A nanobody against sepiapterin reductase

The starting design is a nanobody that lies across a largely hydrophobic surface of sepiapterin reductase from Apocrita, held mainly by CDR2. All structures and binding effects here are computed, and none has been measured.

Target: MSIEALSGKVFLLVTGASRGIGRQIAITFGSMLEEGSRVLLLARNKDALQEVAKNIPSKVKVCTISADLNKLTNKTKFEEFLSESLKETTPNAFNRMVLIHNVGSIGNVSQVNDIWDINIWREFYDLNFFIPTVLNTVVMNTFNSKIIKKMVINITSLFGIQAVIGCGQYCSVKAAREMYFKINLKYCSQTVYRNSI

Starting nanobody: QVQLQESGGGLVQAGGSLRLSCAASGTDGFIIASGWYRQAPGKERELVAGIILFVFTLYADSVKGRFTISRDNAKNTVYLQMNSLKPEDTAVYYCAVSLAGDIRSLFEFDYWGQGTQVTVSS

Backbone model:
């Protein structure tokens, strides 16, 4: 028995893939993919990514890229990541593209005592809004053919954010990101909210 | 501890419809996957439908096109809409769920409901 939305040749991209929900999705979906499918896993911890890749059947080509997404300031690196994962193939070889956005965190909220510092604001927005939206744009442009069925899943967490007083930075970025994915959901995306942990 | 309560079963004529509901309570975590299983008398329990992340659905061949699984995250409830019912759909229907972090593969559900009877008369 197979998931119809994961049938055919799939390009699966999971960010934050080394632990938690991202890891579970990478292994579960990667285990269901047909031969000829490809998986791109992005996270900071290289060893953890390699462990995730070992749990995906070898008939599926898995590319792991260890990167601190907060340090990426332009689209060129994301284009390089996709080019590496698409070695010896093209986007049009795939029936489906599935993008799982699982990167984004409350940051270190205990340090918001410095929220007047514009650099702290910039770093927070980079991780939680600008970088995810730039990655999303690069992926959508790479897989831009109408013959490719596209699905974008935005996974976010409300737990640590709801538990912390003084959530002005977070509330603003949450609103912006939710509006971005509302527009994206109109075009074949889903937002999944965690309501705990 | 996750608790699952099925409802919506009963007696229906062939060709009729039923909607099963499974409400989850006691959950501190994210339900990443839900499924409906059925067991007819003298038969093994079989997966009827599954849903992952609200959108990735799968169906047994015997129910494809007649049954629809869906999930309401706000109500923490999974549904099975059963149309064009046949006498061979008669079984006890069980819902099952997995939390994020609790499973390593699809269909290894740790939490199960007690079941609801569906009887389809000819």
């Amino acid at each position: 028995m197979s998931i119809e939305a994961l049938s055919g040749k799939v390009f699966l991209l999971v960010t934050g893939a080394s632990r938690g929900i991202g890891r579970q999705i990478a292994i579960t979906f990667g285990s269901m993919l047909e031969e000829g499918s490809r998986v791109l896993l992005l996270a900071r911890n290289k060893d953890a990514l390699q462990e995730v890749a070992k749990n995906i059947p070898s008939k599926v080509k898995v590319c792991t890229i260890s990167a601190d997404l907060n340090k990426l300031t332009n689209k060129t690196k994301f284009e390089e990541f996709l080019s590496e994962s698409l070695k010896e193939t093209t986007p049009n070889a795939f029936n489906r593209m599935v993008l799982i956005h699982n990167v984004g965190s409350i940051g270190n909220v205990s340090q918001v005592n410095d929220i007047w510092d514009i650099n702290i604001w910039r770093e927070f927005y980079d991780l939680n809004f600008f970088i995810p939206t730039v990655l999303n744009t690069v992926v959508m442009n790479t897989f831009n053919s109408k013959i490719i069925k596209k699905m974008v899943i935005n996974i976010t967490s409300l737990f640590g954010i709801q538990a912390v007083i003084g959530c002005g930075q977070y509330c603003s970025v949450k609103a912006a990101r939710e509006m971005y994915f509302k527009i994206n959901l109109k075009y074949c995306s889903q937002t999944v909210y965690r309501n705990s942990i | 501890q996750v608790q699952l309560q099925e409802s919506g079963g009963g007696l229906v004529q062939a060709g009729g419809s039923l909607r099963l509901s499974c409400a989850a309570s006691g959950t501190d975590g994210f339900i990443i996957a839900s499924g409906w299983y059925r067991q007819a008398p003298g038969k093994e329990r079989e997966l009827v439908a599954g849903i992952i992340l609200f959108v990735f659905t799968l169906y047994a061949d015997s129910v494809k096109g007649r049954f629809t699984i869906s999930r309401d995250n706000a109500k923490n409830t999974v549904y099975l809409q059963m149309n064009s019912l046949k006498p061979e759909d008669t079984a006890v229907y069980y819902c099952a769920v997995s939390l994020a972090g609790d499973i390593r593969s699809l269909f290894e559900f740790d939490y199960w409901g007690q079941g609801t009877q569906v009887t389809v008369s000819s």

Numbering runs sequentially along each chain, without an antibody scheme. The nanobody's Phe56 sits among target Ile3, Ala5, Leu6, Phe29, Val98, Met151 and Ile153. Nearby, its Ile52 meets helical Phe29, Leu53 spans helical Ile25 and strand residue Val192, and Leu58 covers Met1 and Ile3. In CDR3, Leu106 rests against the target's helical Thr28 and Met32. Substitutions are always in the nanobody, and each mutant is compared with the working design, the best found up to then.

1. Leu53Met/Phe56Tyr/Ile103Thr/Leu106Gly is far less likely to bind, by the model, and has no reliable placement. A hydroxyl is added where Phe56 meets nonpolar target residues, and the side chain covering target Thr28 and Met32 disappears. Either could be costly, as could altering Leu53; Ile103 had no consistent partner.

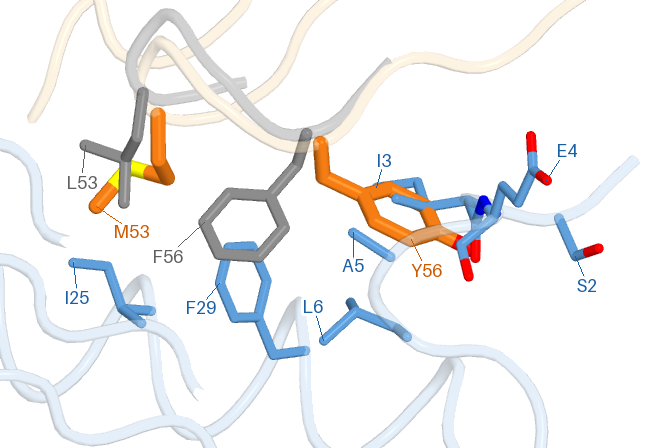
Phe56Tyr and Leu53Met, laid onto the earlier pose near target Ile3, Ile25 and Phe29, with old side chains gray, new ones orange and target residues blue. Dashes in these pictures mark polar contacts in a single prediction; the text counts only contacts that most of the models share.

2. With Leu58Trp/Leu106Tyr, computed binding goes down and the pose becomes uncertain. The leucines lay against target Met1 and Ile3, and Thr28 and Met32, respectively. Aromatic rings may be too bulky for one or both places.

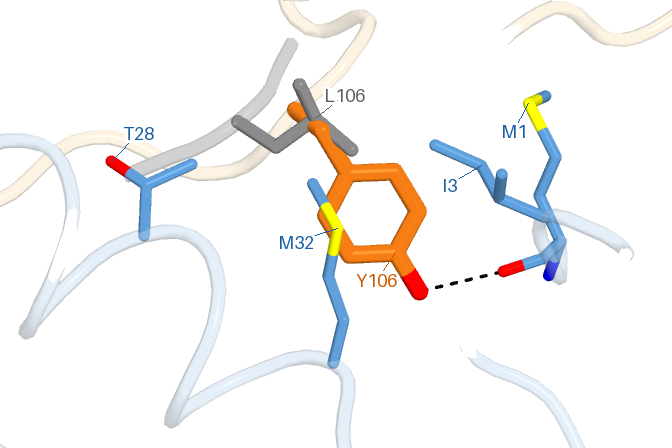
Leu106Tyr with target Met1, Ile3, Thr28 and Met32.

3. Phe56Ile/Tyr59Met is a poorer predicted binder, with no dependable docking. Tyr59 only grazed target Met1, so suspicion falls on position 56, where a beta-branched side chain may fit badly between target Phe29, Met151 and Ile153.

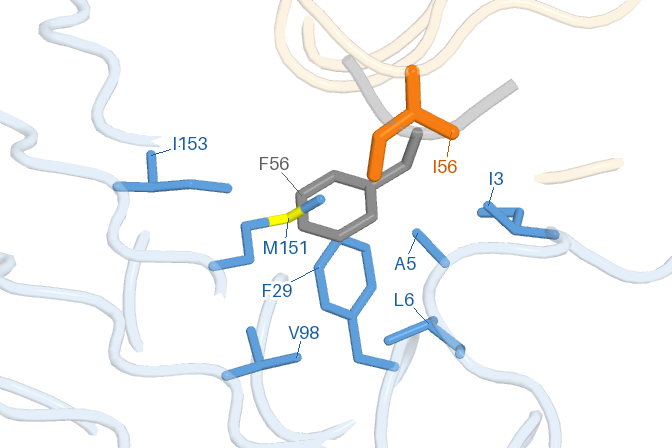
Phe56Ile among target Ile3, Phe29, Met151 and Ile153.

4. Ile52Met/Phe107Tyr is predicted to be damaging, and the model cannot settle on a complex. Ile52 leaned on target Phe29, while Phe107 just brushed Met1. Flexible methionine may support that ring less well, but the substitutions cannot be separated.

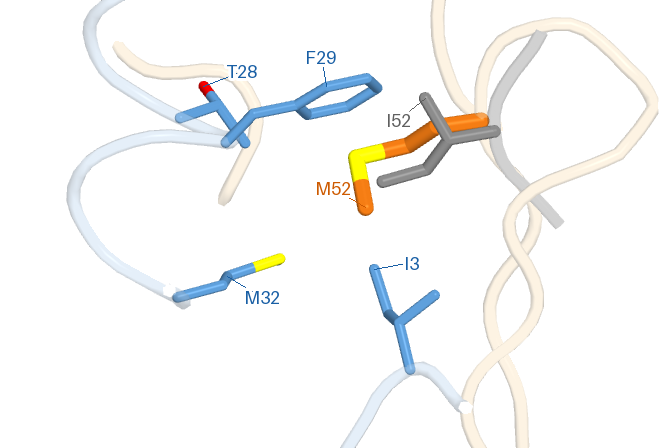
Ile52Met beside target Thr28, Phe29 and Met32.

5. Computed binding falls with Ile32Glu/Phe54Ser/Leu99Ile, again without a trustworthy pose. Ile32 lay against target Gln24, Phe54 against Val192, and Leu99 only skimmed Gln24. These old contacts do not reveal which substitution is responsible.

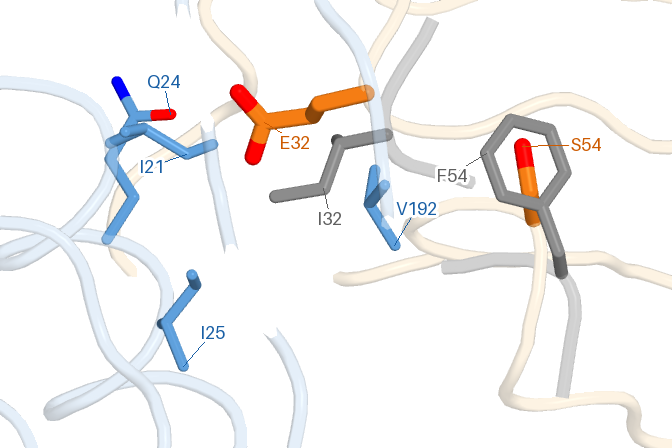
Ile32Glu and Phe54Ser near target Ile21, Gln24 and Val192.

6. Phe56Leu/Ala100Glu is predicted to be tolerated, scarcely differing from the working design, which stays. Leu56 keeps only target Phe29 and Met151, and the nanobody's Leu53 loses Val192. Glu100, however, adds a salt bridge to target Arg194 and a hydrogen bond to the Ile21 backbone. The polar gains may offset the lost packing.

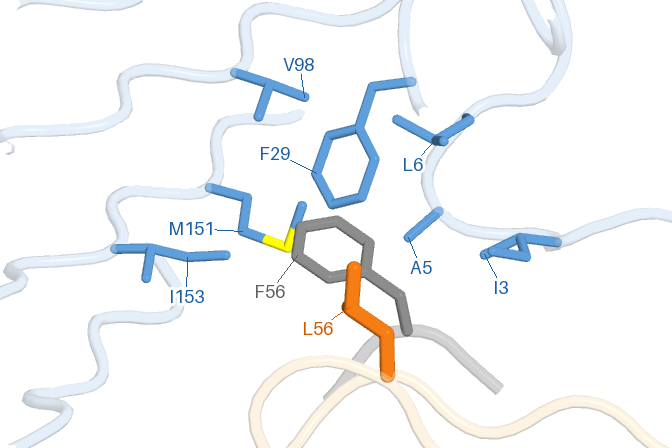
Phe56Leu among target Ile3, Phe29, Met151 and Ile153.

7. Phe54Arg/Phe56Tyr/Arg104Ser is a much poorer predicted binder, with no credible pose. Arginine puts a charge where Phe54 met target Val192, while Arg104 had little hold on Thr28. Tyr56 accompanies a large drop once more, suggesting that its hydroxyl suits the nonpolar pocket badly.

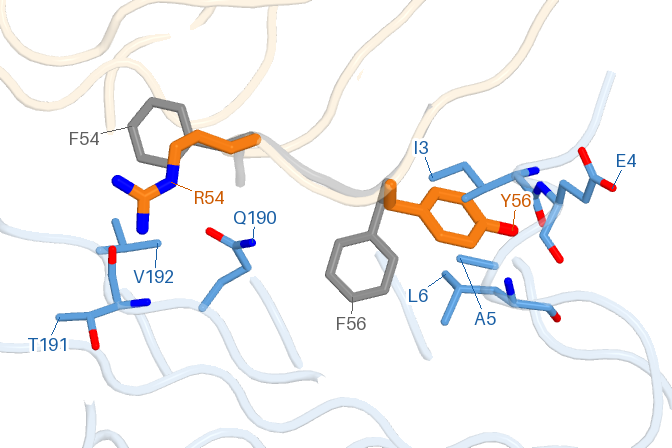
Phe56Tyr and Phe54Arg, laid onto the earlier pose near target Ile3, Leu6, Gln190 and Val192.

8. Phe30Gly/Thr57Met/Ala100Glu/Phe107Leu is more likely to bind, by the model, and becomes the working design. Glycine gives up Phe30's contacts with target Ile21, Val192 and Arg194, but Glu100 pairs with that arginine, this time with Phe56 intact. Leu107 reaches target Met32, while Met57 stays peripheral. The nanobody's Lys64 and Ser105 gain hydrogen bonds to Ser2 and Thr28, respectively. The charge pair plausibly helps, though nothing isolates it.

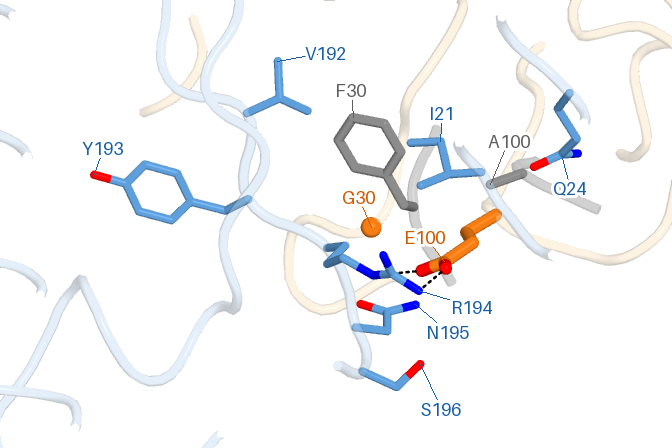
Ala100Glu and Phe30Gly near target Ile21, Val192, Arg194 and Asn195.

9. Computed binding goes up with Gly29Ser/Phe54Gly, and both are carried forward. Phe54's contacts with target Gln190 and Val192 vanish, Ser29 finds no lasting partner, and the nanobody's Val55 loses Met151. The contacts do not explain the gain. Glycine may let CDR2 relax, and losing this ring seems insufficient to explain mutants 5 and 7.

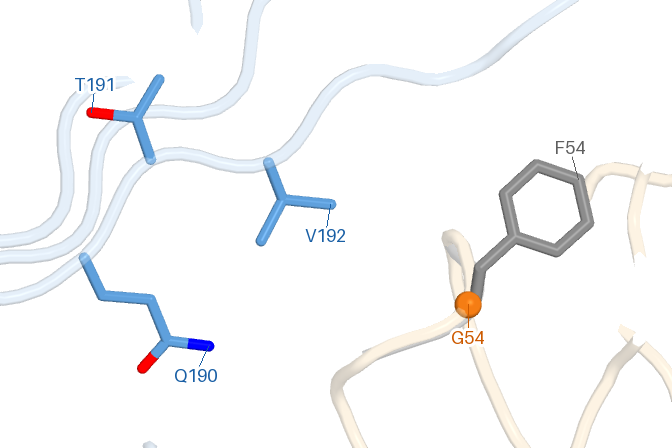
Phe54Gly beside target Gln190, Thr191 and Val192.

10. Ile32Asp/Tyr59Leu/Ile103Thr is predicted to be advantageous and becomes the working design. Asp32 keeps target Ile21 and forms a salt bridge with Arg194. Thr103 trades packing against Ile21 and Gln24 for a backbone hydrogen bond to Arg23, while Leu59 remains marginal. Elsewhere, Glu100 gains the target's Asn195 backbone and Leu53 reaches Ile21, though Phe56 loses Leu6. An acid at 32 appears to suit this setting; the glutamate in mutant 5 differed in both length and neighbors.

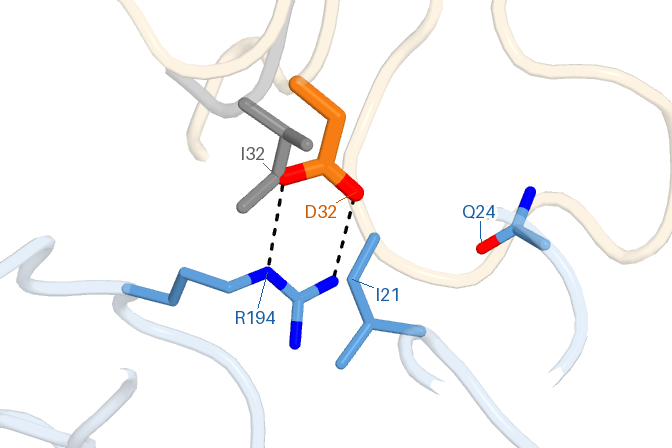
Ile32Asp with target Ile21, Gln24 and Arg194.

11. Phe56Val/Met57Val/Glu100Asn/Leu106Ile is less likely to bind, by the model. Val56 loses target Ile3 and Ile153, and Ile106 loses Gln24 and Ile25, while Val57 changes little. Asn100 touches Ile197 but abandons glutamate's hydrogen bonds to Asn195 and Ser196. New contacts, including Leu53 with target Ile153, apparently cannot make up for these losses.

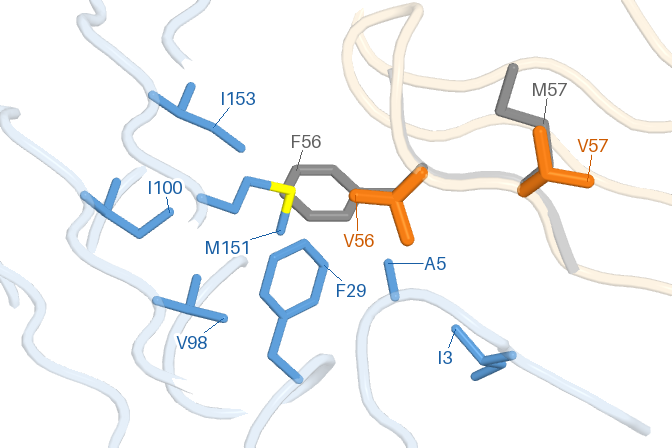
Phe56Val and Met57Val near target Ile3, Phe29, Met151 and Ile153.

12. Computed binding drops sharply with Leu53Phe/Leu106Gly, and no convincing pose remains. Both leucines shared target Ile21 and Ile25, with Leu53 extending to Val192 and Leu106 to Gln24 and Thr28. A ring may crowd the first position while glycine leaves the second empty.

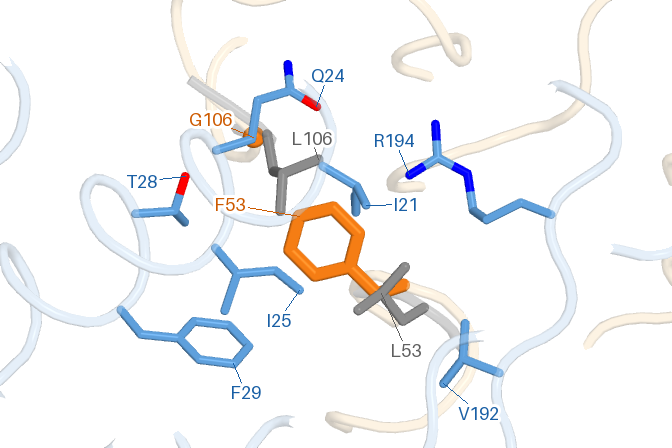
Leu53Phe and Leu106Gly near target Ile21, Ile25, Thr28 and Val192.

13. Leu106Val/Leu107Arg is predicted to be severely damaging. The shorter Val106 keeps target Gln24 and Thr28 but loses Ile21, Ile25 and the backbone hydrogen bond to Thr28. Arg107 retains Thr28 and loses Met32. This helical face probably needs leucine's reach and nonpolar surface.

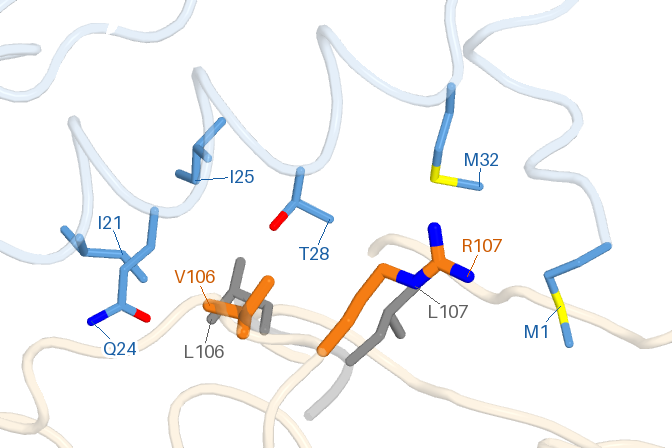
Leu106Val and Leu107Arg against target Ile21, Ile25, Thr28 and Met32.

14. Ser98Arg/Asp102Ser is a better predicted binder, and both substitutions are kept. Arg98 only brushes target Gln24, position 102 loses its backbone hydrogen bond to that residue, and Thr103 loses its bond to Arg23. The contacts offer no explanation, although a change in CDR3's shape or charge is possible.

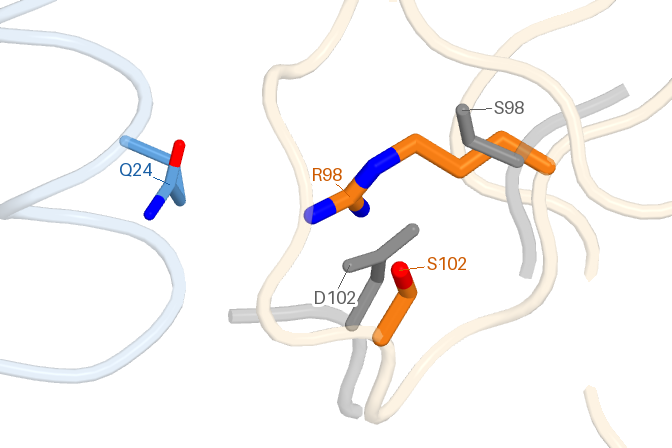
Asp102Ser and Ser98Arg near target Gln24.

15. By the model, Gly30Phe/Val55Tyr/Tyr-free position 59 changed to proline, Leu59Pro, is far less likely to bind. Phe30 meets target Arg194, and Tyr55 extends beyond Gln190 to Met151, Ile153 and Cys188. But the backbone hydrogen bond between Leu59 and target Ser2 disappears, as does Lys64's bond to that serine. Proline has no amide hydrogen to donate and may unseat the target's N-terminus; the new rings could also crowd the interface.

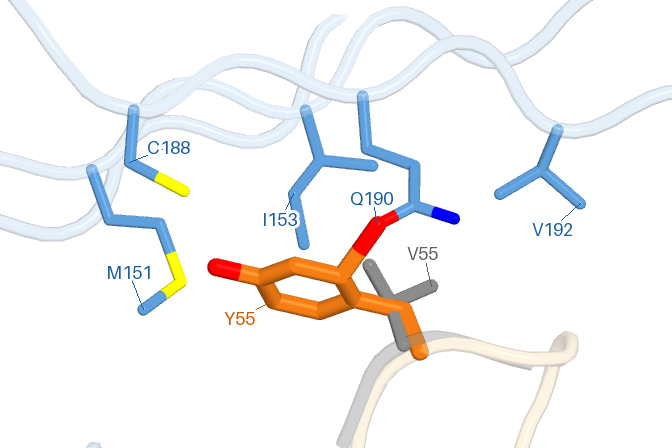
Val55Tyr among target Met151, Ile153, Cys188 and Gln190.

The best design is mutant 14, which accumulates the substitutions of mutants 8, 9, 10 and 14. It is a far better predicted binder than the start, with a confidently modeled interface.

Final nanobody: QVQLQESGGGLVQAGGSLRLSCAASGTDSGIDASGWYRQAPGKERELVAGIILGVFMLLADSVKGRFTISRDNAKNTVYLQMNSLKPEDTAVYYCAVRLEGSTRSLLEFDYWGQGTQVTVSS

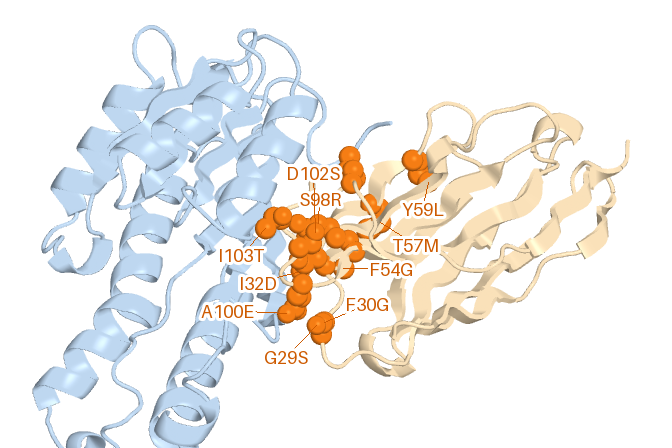
The final complex, with the target pale blue, the nanobody pale orange and side chains that differ from the start as orange spheres.

The predictions favor a hydrophobic center with polar anchors at its edges. The nanobody's Phe56 fills the pocket formed by target Ile3, Ala5, Phe29, Met151 and Ile153. Leu53 and Leu106 cover the helix around Ile21 and Ile25, supported by Ile52 on Phe29, Leu107 on Thr28 and Val55 on Gln190. At one edge, the favored acids are Asp32, paired with target Arg194, and Glu100, hydrogen bonded to Asn195 and Ser196. At the other, Leu47 and Leu58 rest on the target's N-terminus, while Lys64 and the backbone of residue 59 bond to Ser2. Glycine serves well at 30 and 54, so extra contact is not always a predicted gain.

The models argue against tyrosine or beta-branched residues at 56, replacing the leucines at 53 and 106, arginine at 107 and proline at 59. Since every mutant combines substitutions, each of these preferences remains an inference.